The target was a thioredoxin family protein from a Gemmatimonadota bacterium.

Target sequence: MKRAIELVYFEGCPHAIVARERVAEAMRSCGLQEEWTEWDLMDAKTPDWAKRFGSPTVLVDGEDVTGAGPGASAMACRADGAPSTSVIVKALVDW

Starting nanobody, numbered sequentially along the chain: QVQLVESGGGLVQPGRSLRLSCAASGYTISNYAMAWYRQAPGKQRELVASILVTGETMYADSVKGRFTISRDNGKNTVYLQMNSLKPEDTAVYYCNVVFYDYWGQGTQVTVSS

Predicted starting complex, target first:
């Protein structure tokens, strides 16, 4: 059974590369295939719901792993940066 | 077929210890994050302890310092050492692969005077 894992980002956000690396690491530590959906905020095909988030946002089953909702960071490079690997792991294992 | 069989439960007095075992067949536990869950009557199933592929462990606050999850990859078995048991630990205990959506029978742990 797979959880829905999504990365919302845009090119030029320095935290996006870090977030991608940490998602991969978290998934390896759980024994999951390193496969997730990426949503580029600069891509016209990216759905409108994703544009409510900033870069980078890691979603597990549609929920921001940091507990922050969509809002003030929409379409922005987030000041809080990439979530830590441990935060992503806790969301993946549903702590 | 993939199977997980929990064992080691029982009726014990408060303050005593139990060691639960979870024997796996049909897959290799070292490739997955494994967890123990418990469900008390009338409550939602809750995560108790997890062990990652890396060996890193995590615990619910209510059991931290009293319970220890471990695994023996050679026996394809996960353990839960439960020390200083309390009545609130009474539940059916299940092991599972994290994210797996099927459950065995579990093993009953009852802590009572």
């Amino acid at each position: 059974m797979k959880r829905a894992i999504e990365l919302v980002y845009f090119e030029g956000c320095p935290h996006a590369i870090v977030a991608r690396e940490r998602v991969a690491e978290a998934m390896r530590s759980c024994g999951l295939q390193e496969e997730w959906t990426e949503w580029d905020l600069m891509d016209a095909k990216t759905p409108d719901w994703a544009k409510r988030f900033g870069s980078p946002t890691v979603l597990v089953d549609g929920e921001d792993v940091t507990g922050a909702g969509p809002g003030a960071s929409a379409m922005a490079c987030r000041a809080d940066g990439a979530p830590s690997t441990s935060v992503i792991v806790k969301a993946l294992v549903d702590w | 077929q993939v199977q997980l069989v929990e064992s080691g439960g029982g009726l014990v007095q408060p303050g005593r210890s139990l060691r639960l075992s979870c024997a796996a067949s049909g897959y290799t536990i070292s490739n997955y994050a494994m967890a123990w869950y418990r469900q008390a009557p009338g409550k939602q199933r809750e995560l108790v302890a997890s062990i990652l592929v890396t060996g890193e462990t995590m615990y619910a606050d209510s059991v931290k310092g009293r319970f220890t999850i471990s695994r023996d990859n050679g026996k394809n078995t996960v353990y839960l050492q439960m020390n200083s048991l309390k009545p609130e630990d009474t539940a059916v205990y299940y092991c599972n692969v994290v994210f797996y959506d099927y459950w065995g029978q579990g093993t009953q742990v009852t802590v009572s005077s």

Every structure and binding verdict that follows rests on computation rather than experiment.

The first candidate, Y32L+Y59W, was flagged for lower predicted affinity than the starting design, which remained the incumbent. Binder Y32, in CDR1, had only grazed target C30 and G31, and binder Y59, in CDR2, had lain at the edge of target W95. The candidate could not be placed on the target with confidence, and such marginal contacts did not reveal which change was responsible.

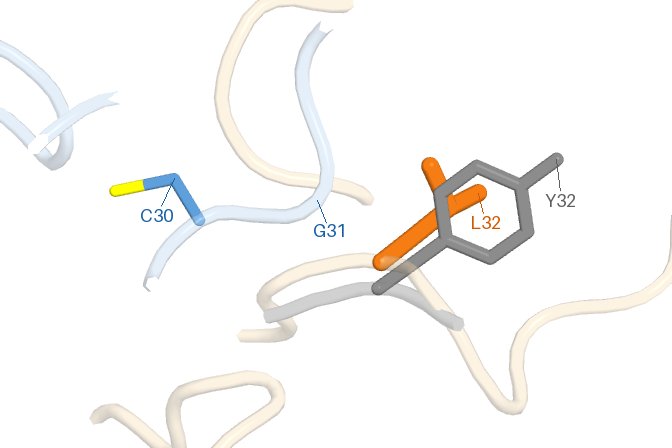
Y32L beside target C30 and G31, with the old side chain in gray, the new one in orange and target residues in blue. Here and below, any dashes link polar atoms that lie close in one sampled model; a bond that most other predictions lack is treated as absent in the text.

Taken alone, M58K was predicted to bind far less tightly than the incumbent. The methionine, in CDR2, had rested against target W95, whereas the lysine variant yielded no reliable pose. Lysine has a similar reach but ends in a positive charge, which may have been unwelcome so near target K90.

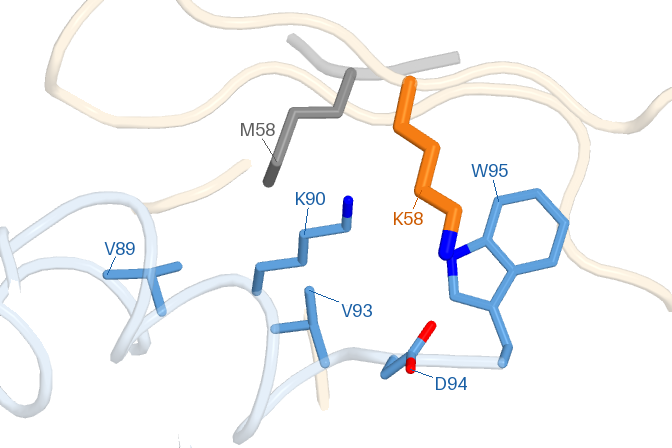
M58K with target V89, K90, V93, D94 and W95.

When M58D+Y59V was introduced, the computed verdict was an improvement, and the pair was carried forward. Neither new residue held a consistent contact with the target, although both predecessors had touched W95. Elsewhere, binder Y37 gained a hydrogen bond to the backbone of target V93, and binder W103 took over from L47 in packing against the tryptophan. The benefit may therefore have been indirect, and it could not be assigned to either change.

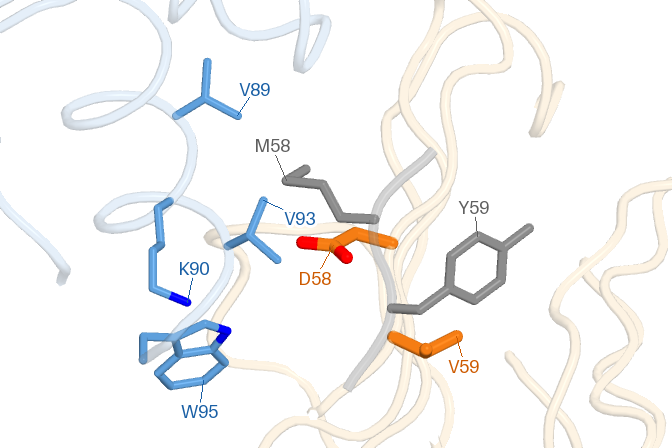
M58D+Y59V with target V89, K90, V93 and W95.

Y32G+Y100E was flagged for a predicted gain in affinity and became the incumbent. Binder G32 only brushed target C30, while position 100, in CDR3, exchanged a glancing contact with target W95 for one with M1. The larger difference was a shift in pose. Binder L47 and S50 settled against W95, with the serine forming a hydrogen bond to it, while binder A33 lost its packing and backbone hydrogen bond with target C30, and Y37 lost its bond to V93. Removing the bulky rings may have allowed this seating, but their separate effects were unresolved.

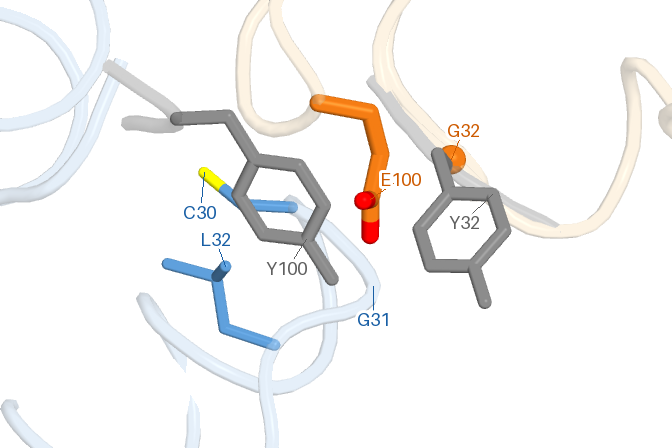
Y32G+Y100E with target C30, G31 and L32.

For V53Q+F99E, modelled binding worsened sharply. Binder V53, in CDR2, had packed against target S29 and shared a backbone hydrogen bond with it. Binder F99, in CDR3, had covered a largely hydrophobic patch formed by target C30, L32, L92 and V93. No dependable pose emerged for the candidate. Burying a carboxylate in that patch would be costly, which offered a plausible explanation, although the glutamine may also have contributed.

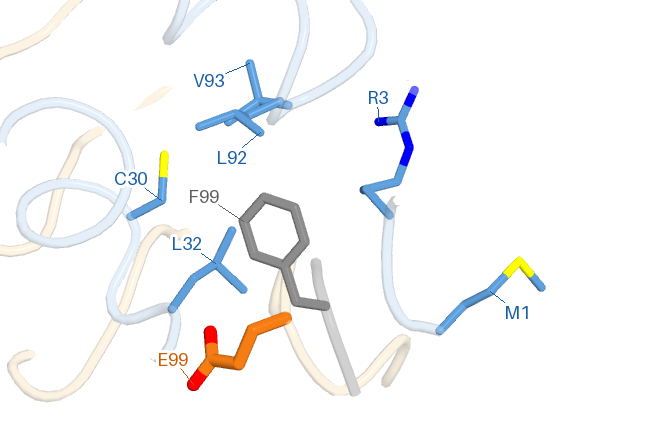
F99E with target M1, R3, C30, L32, L92 and V93.

The single change F99M returned a lower predicted affinity. Methionine kept target L32 and L92 and reached R3, but gave up C30 and V93. The pose also shifted, restoring the earlier contacts of binder A33 and Y37 at the expense of those that L47 and S50 had made with target W95. Hydrophobicity alone thus seemed insufficient at position 99, where a flexible chain probably filled the patch less well than a broad, rigid ring.

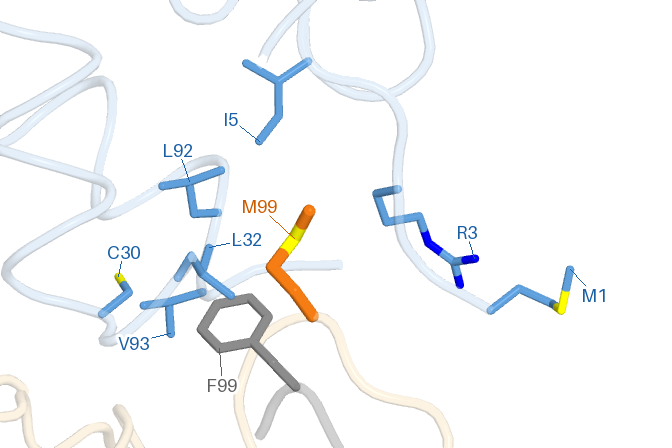
F99M with target M1, R3, I5, C30, L32, L92 and V93.

The S50K+D58Y variant was expected to bind much less tightly than the incumbent. Both CDR2 positions had lain against target W95, with S50 supplying a hydrogen bond and D58 having come into contact in the incumbent's pose. The candidate had no trustworthy placement. Larger side chains may have crowded the tryptophan, and the pair also made the binder more positive near target K90, but neither cause was isolated.

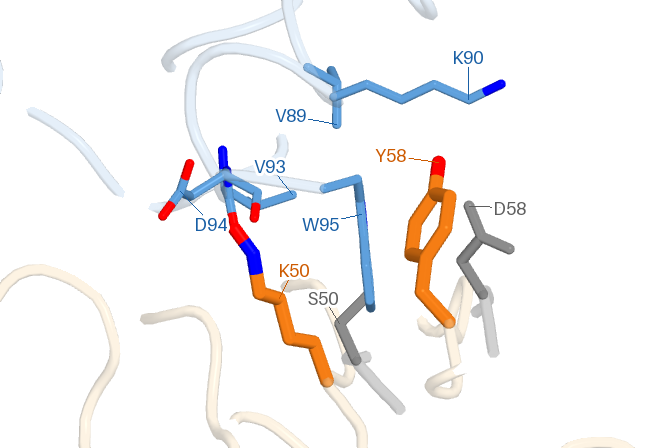
S50K+D58Y with target V89, K90, V93, D94 and W95.

With D101Y in place, the predicted verdict was an impairment. The aspartate, in CDR3, had scarcely reached target M1, whereas the tyrosine packed against target K2 and W95. The binder moved, however, regaining the A33 and Y37 contacts while L47 and S50 let go of W95. The new aromatic packing apparently did not compensate for the arrangement it displaced.

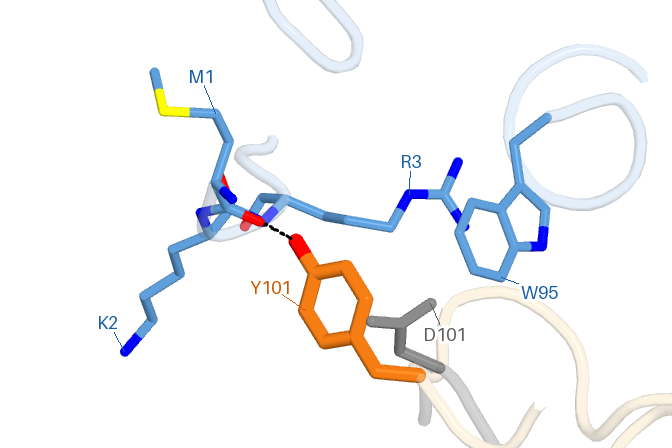
D101Y with target M1, K2, R3 and W95, the old binder laid onto the new pose.

G32F+F99L was flagged for a large loss of predicted affinity. The phenylalanine at binder position 32 merely skimmed target C30 and G31, while the leucine at 99 retained only target L32 from the hydrophobic patch. Binder A33 and V53 gained contacts with target C30, to no net benefit. Poorer coverage of the patch was a likely cause, although the added bulk in CDR1 could not be excluded.

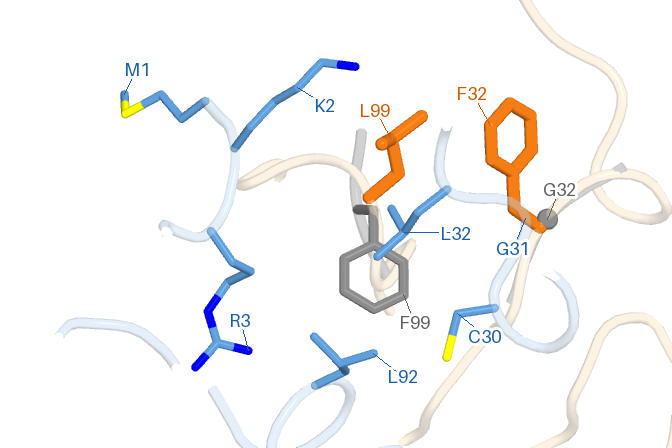
G32F+F99L with target M1, K2, R3, C30, G31, L32 and L92.

In the case of L52Y+F99N, computed binding fell steeply. Binder L52, in CDR2, had bridged target S29 and V89, and the tyrosine lay against V89 and V93 instead. The asparagine formed a hydrogen bond to the backbone of target R3 and packed on R3 and L32, but left C30, L92 and V93. The pose shifted, again restoring the A33 and Y37 contacts and separating L47 and S50 from target W95. A new polar bond seemed a poor exchange for nonpolar burial, though the changes shared the outcome.

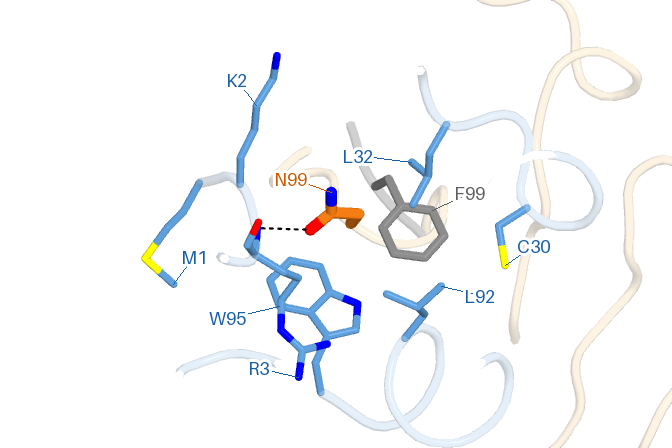
F99N with target M1, K2, R3, C30, L32, L92 and W95.

D58N+F99M came out with weaker predicted binding. The asparagine did not maintain the aspartate's contact with target W95, and the methionine touched target R3, I5, L32 and L92 while again missing C30 and V93. Binder A33 and V53 gained contacts with C30, and T54 lost target S29. Because F99M had been unfavorable by itself, this candidate said little about the charge at position 58.

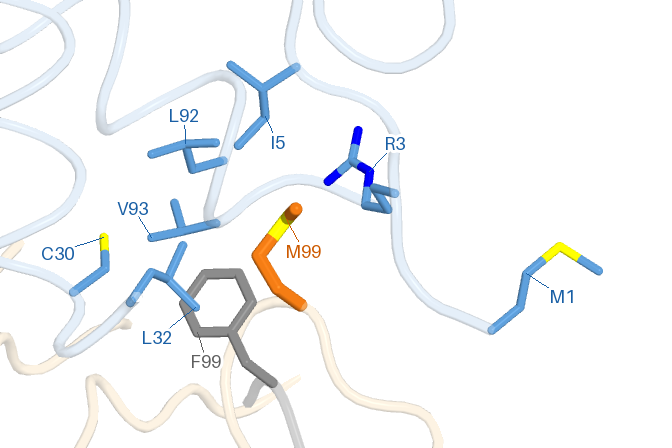
F99M with target M1, R3, I5, C30, L32, L92 and V93.

On its own, N31V was predicted to bind about as tightly as the incumbent, and it was not retained. Asparagine and valine alike made only fleeting contact with target G31. This CDR1 position appeared too peripheral for its polarity to matter.

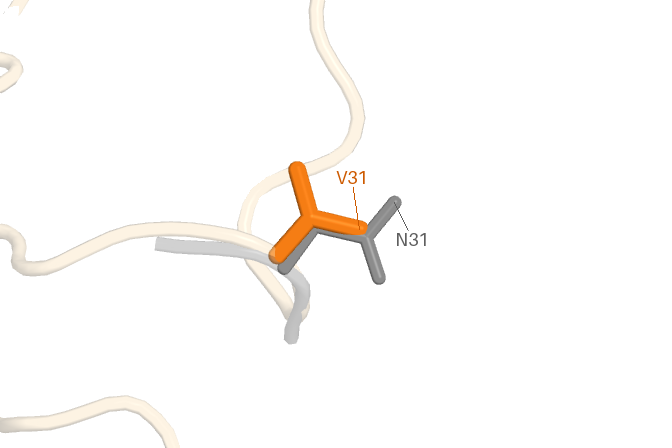
N31V, with no target residue close enough to be drawn.

Once A33V was introduced, the computed verdict was an improvement, making this candidate the incumbent. The alanine, in CDR1, had been only just within reach of target C30. Valine packed against it, and binder V53 also gained contact with that cysteine. The additional methyl groups probably closed a small gap beside a nonpolar side chain, and here the benefit could be traced to a single change.

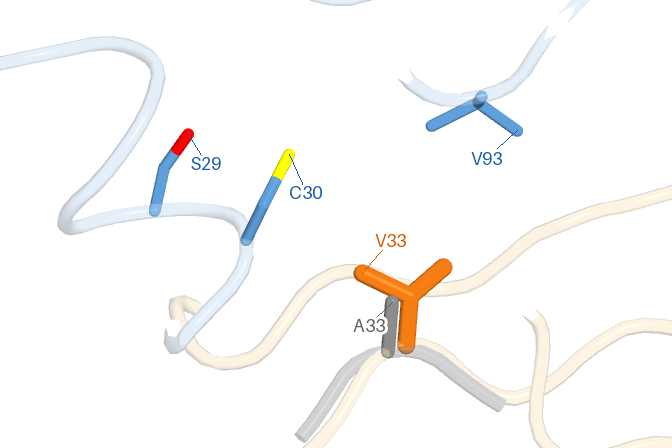
A33V with target S29, C30 and V93.

F99R was flagged for a predicted loss of affinity. The arginine formed a salt bridge with target D61 and a hydrogen bond to the backbone of L92, but abandoned the phenylalanine's packing against target R3, C30, L32, L92 and V93. A salt bridge between binder D58 and target K90, present in the incumbent, also disappeared. Even well-matched polar partners apparently could not repay the loss of the ring.

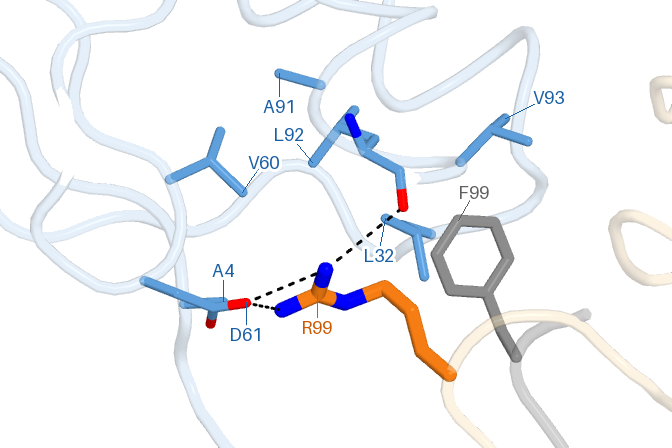
F99R with target A4, L32, V60, D61, A91, L92 and V93.

For V33L+E100Y, modelled binding deteriorated greatly. Leucine still packed against target C30, and the restored tyrosine only grazed target G31, where the glutamate had had no lasting contact. Meanwhile, binder V53 lost C30, and S50 lost both its packing and its hydrogen bond with target W95. Leucine may have overfilled the space that suited valine, or the tyrosine may have disturbed the fit, and the pair could not distinguish these possibilities.

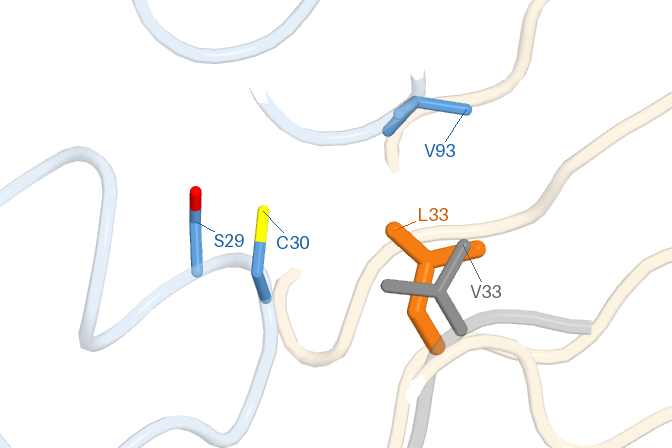
V33L with target S29, C30 and V93.

V98L left predicted affinity essentially unchanged and was not adopted. Either aliphatic residue at this CDR3 position packed against target V93, suggesting some latitude in size. The salt bridge from binder D58 to target K90 was lost without evident cost, which argued against its being essential.

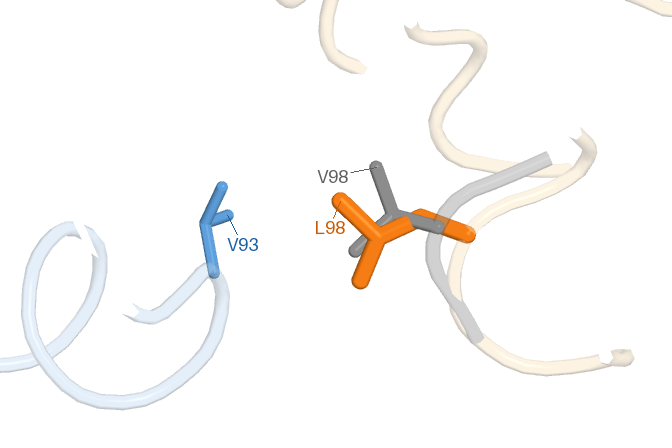
V98L with target V93.

The V59E variant was expected to bind about as well as the incumbent, which stayed in place. Both side chains remained on the fringe of target W95. Exchanging a nonpolar residue for an acidic one probably mattered little because so little of it met the target.

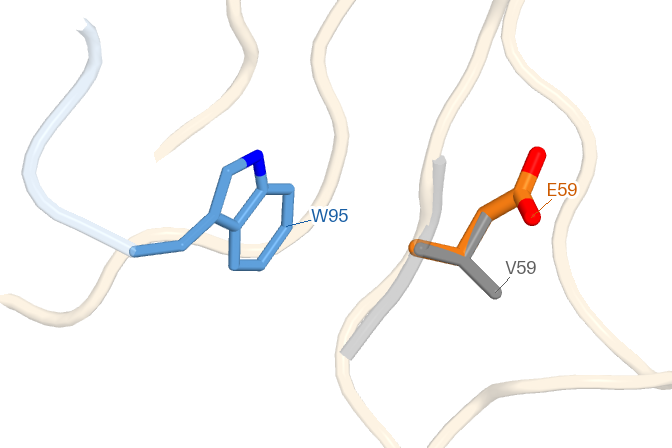
V59E with target W95.

When S50W was introduced, the predicted verdict was an impairment. The binder's new tryptophan packed against target V89 and V93, but the serine's hydrogen bond and packing with target W95 were gone, and binder D58 also lost its contact there. The large ring seemed to intrude where a small polar residue had left room for the target's own tryptophan.

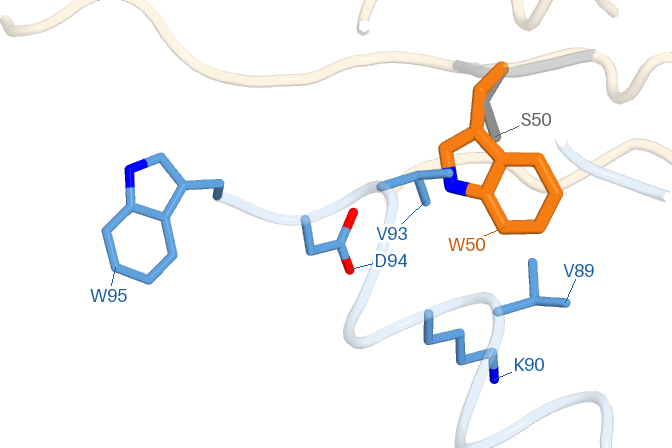
S50W with target V89, K90, V93, D94 and W95.

The best design overall therefore carried Y32G+A33V+M58D+Y59V+Y100E. It was predicted to bind far better than the starting nanobody, and its interface was modelled with confidence.

Final sequence: QVQLVESGGGLVQPGRSLRLSCAASGYTISNGVMAWYRQAPGKQRELVASILVTGETDVADSVKGRFTISRDNGKNTVYLQMNSLKPEDTAVYYCNVVFEDYWGQGTQVTVSS

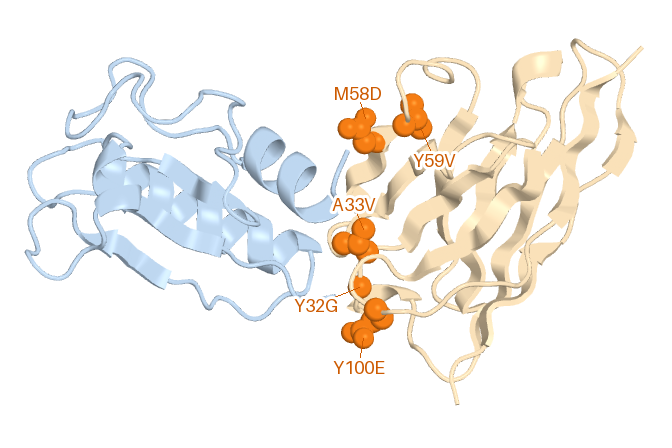
The whole final complex, with the target in pale blue, the binder in pale orange and the side chains that differ from the start as orange spheres.

Taken together, the predictions favored a binder that covered the target's hydrophobic patch while cradling its terminal tryptophan. The best-supported preference was for phenylalanine at binder position 99, spread across target R3, C30, L32, L92 and V93. Methionine and arginine each fared worse alone, and leucine, asparagine and glutamate appeared only in much poorer pairs. Beside that ring, the predictions favored valine at position 33 against target C30, and accepted valine or leucine at 98 against V93. Binder L52, V53 and T54 lined target S29, with L52 also reaching V89 and V53 supplying a backbone hydrogen bond, although none was varied alone.

Around target W95, the favored arrangement combined framework L47, a small hydrogen-bonding serine at 50 and aspartate at 58. The aspartate could also pair with target K90, though that bridge appeared dispensable. Glycine at binder position 32 and glutamate at 100 were supported only as a pair, while positions 31 and 59 tolerated the single changes tried. The predictions argued against giving up the ring at 99, placing a bulky residue at 50 or a lysine at 58, and adding contacts elsewhere at the cost of the hold that L47 and S50 had on target W95.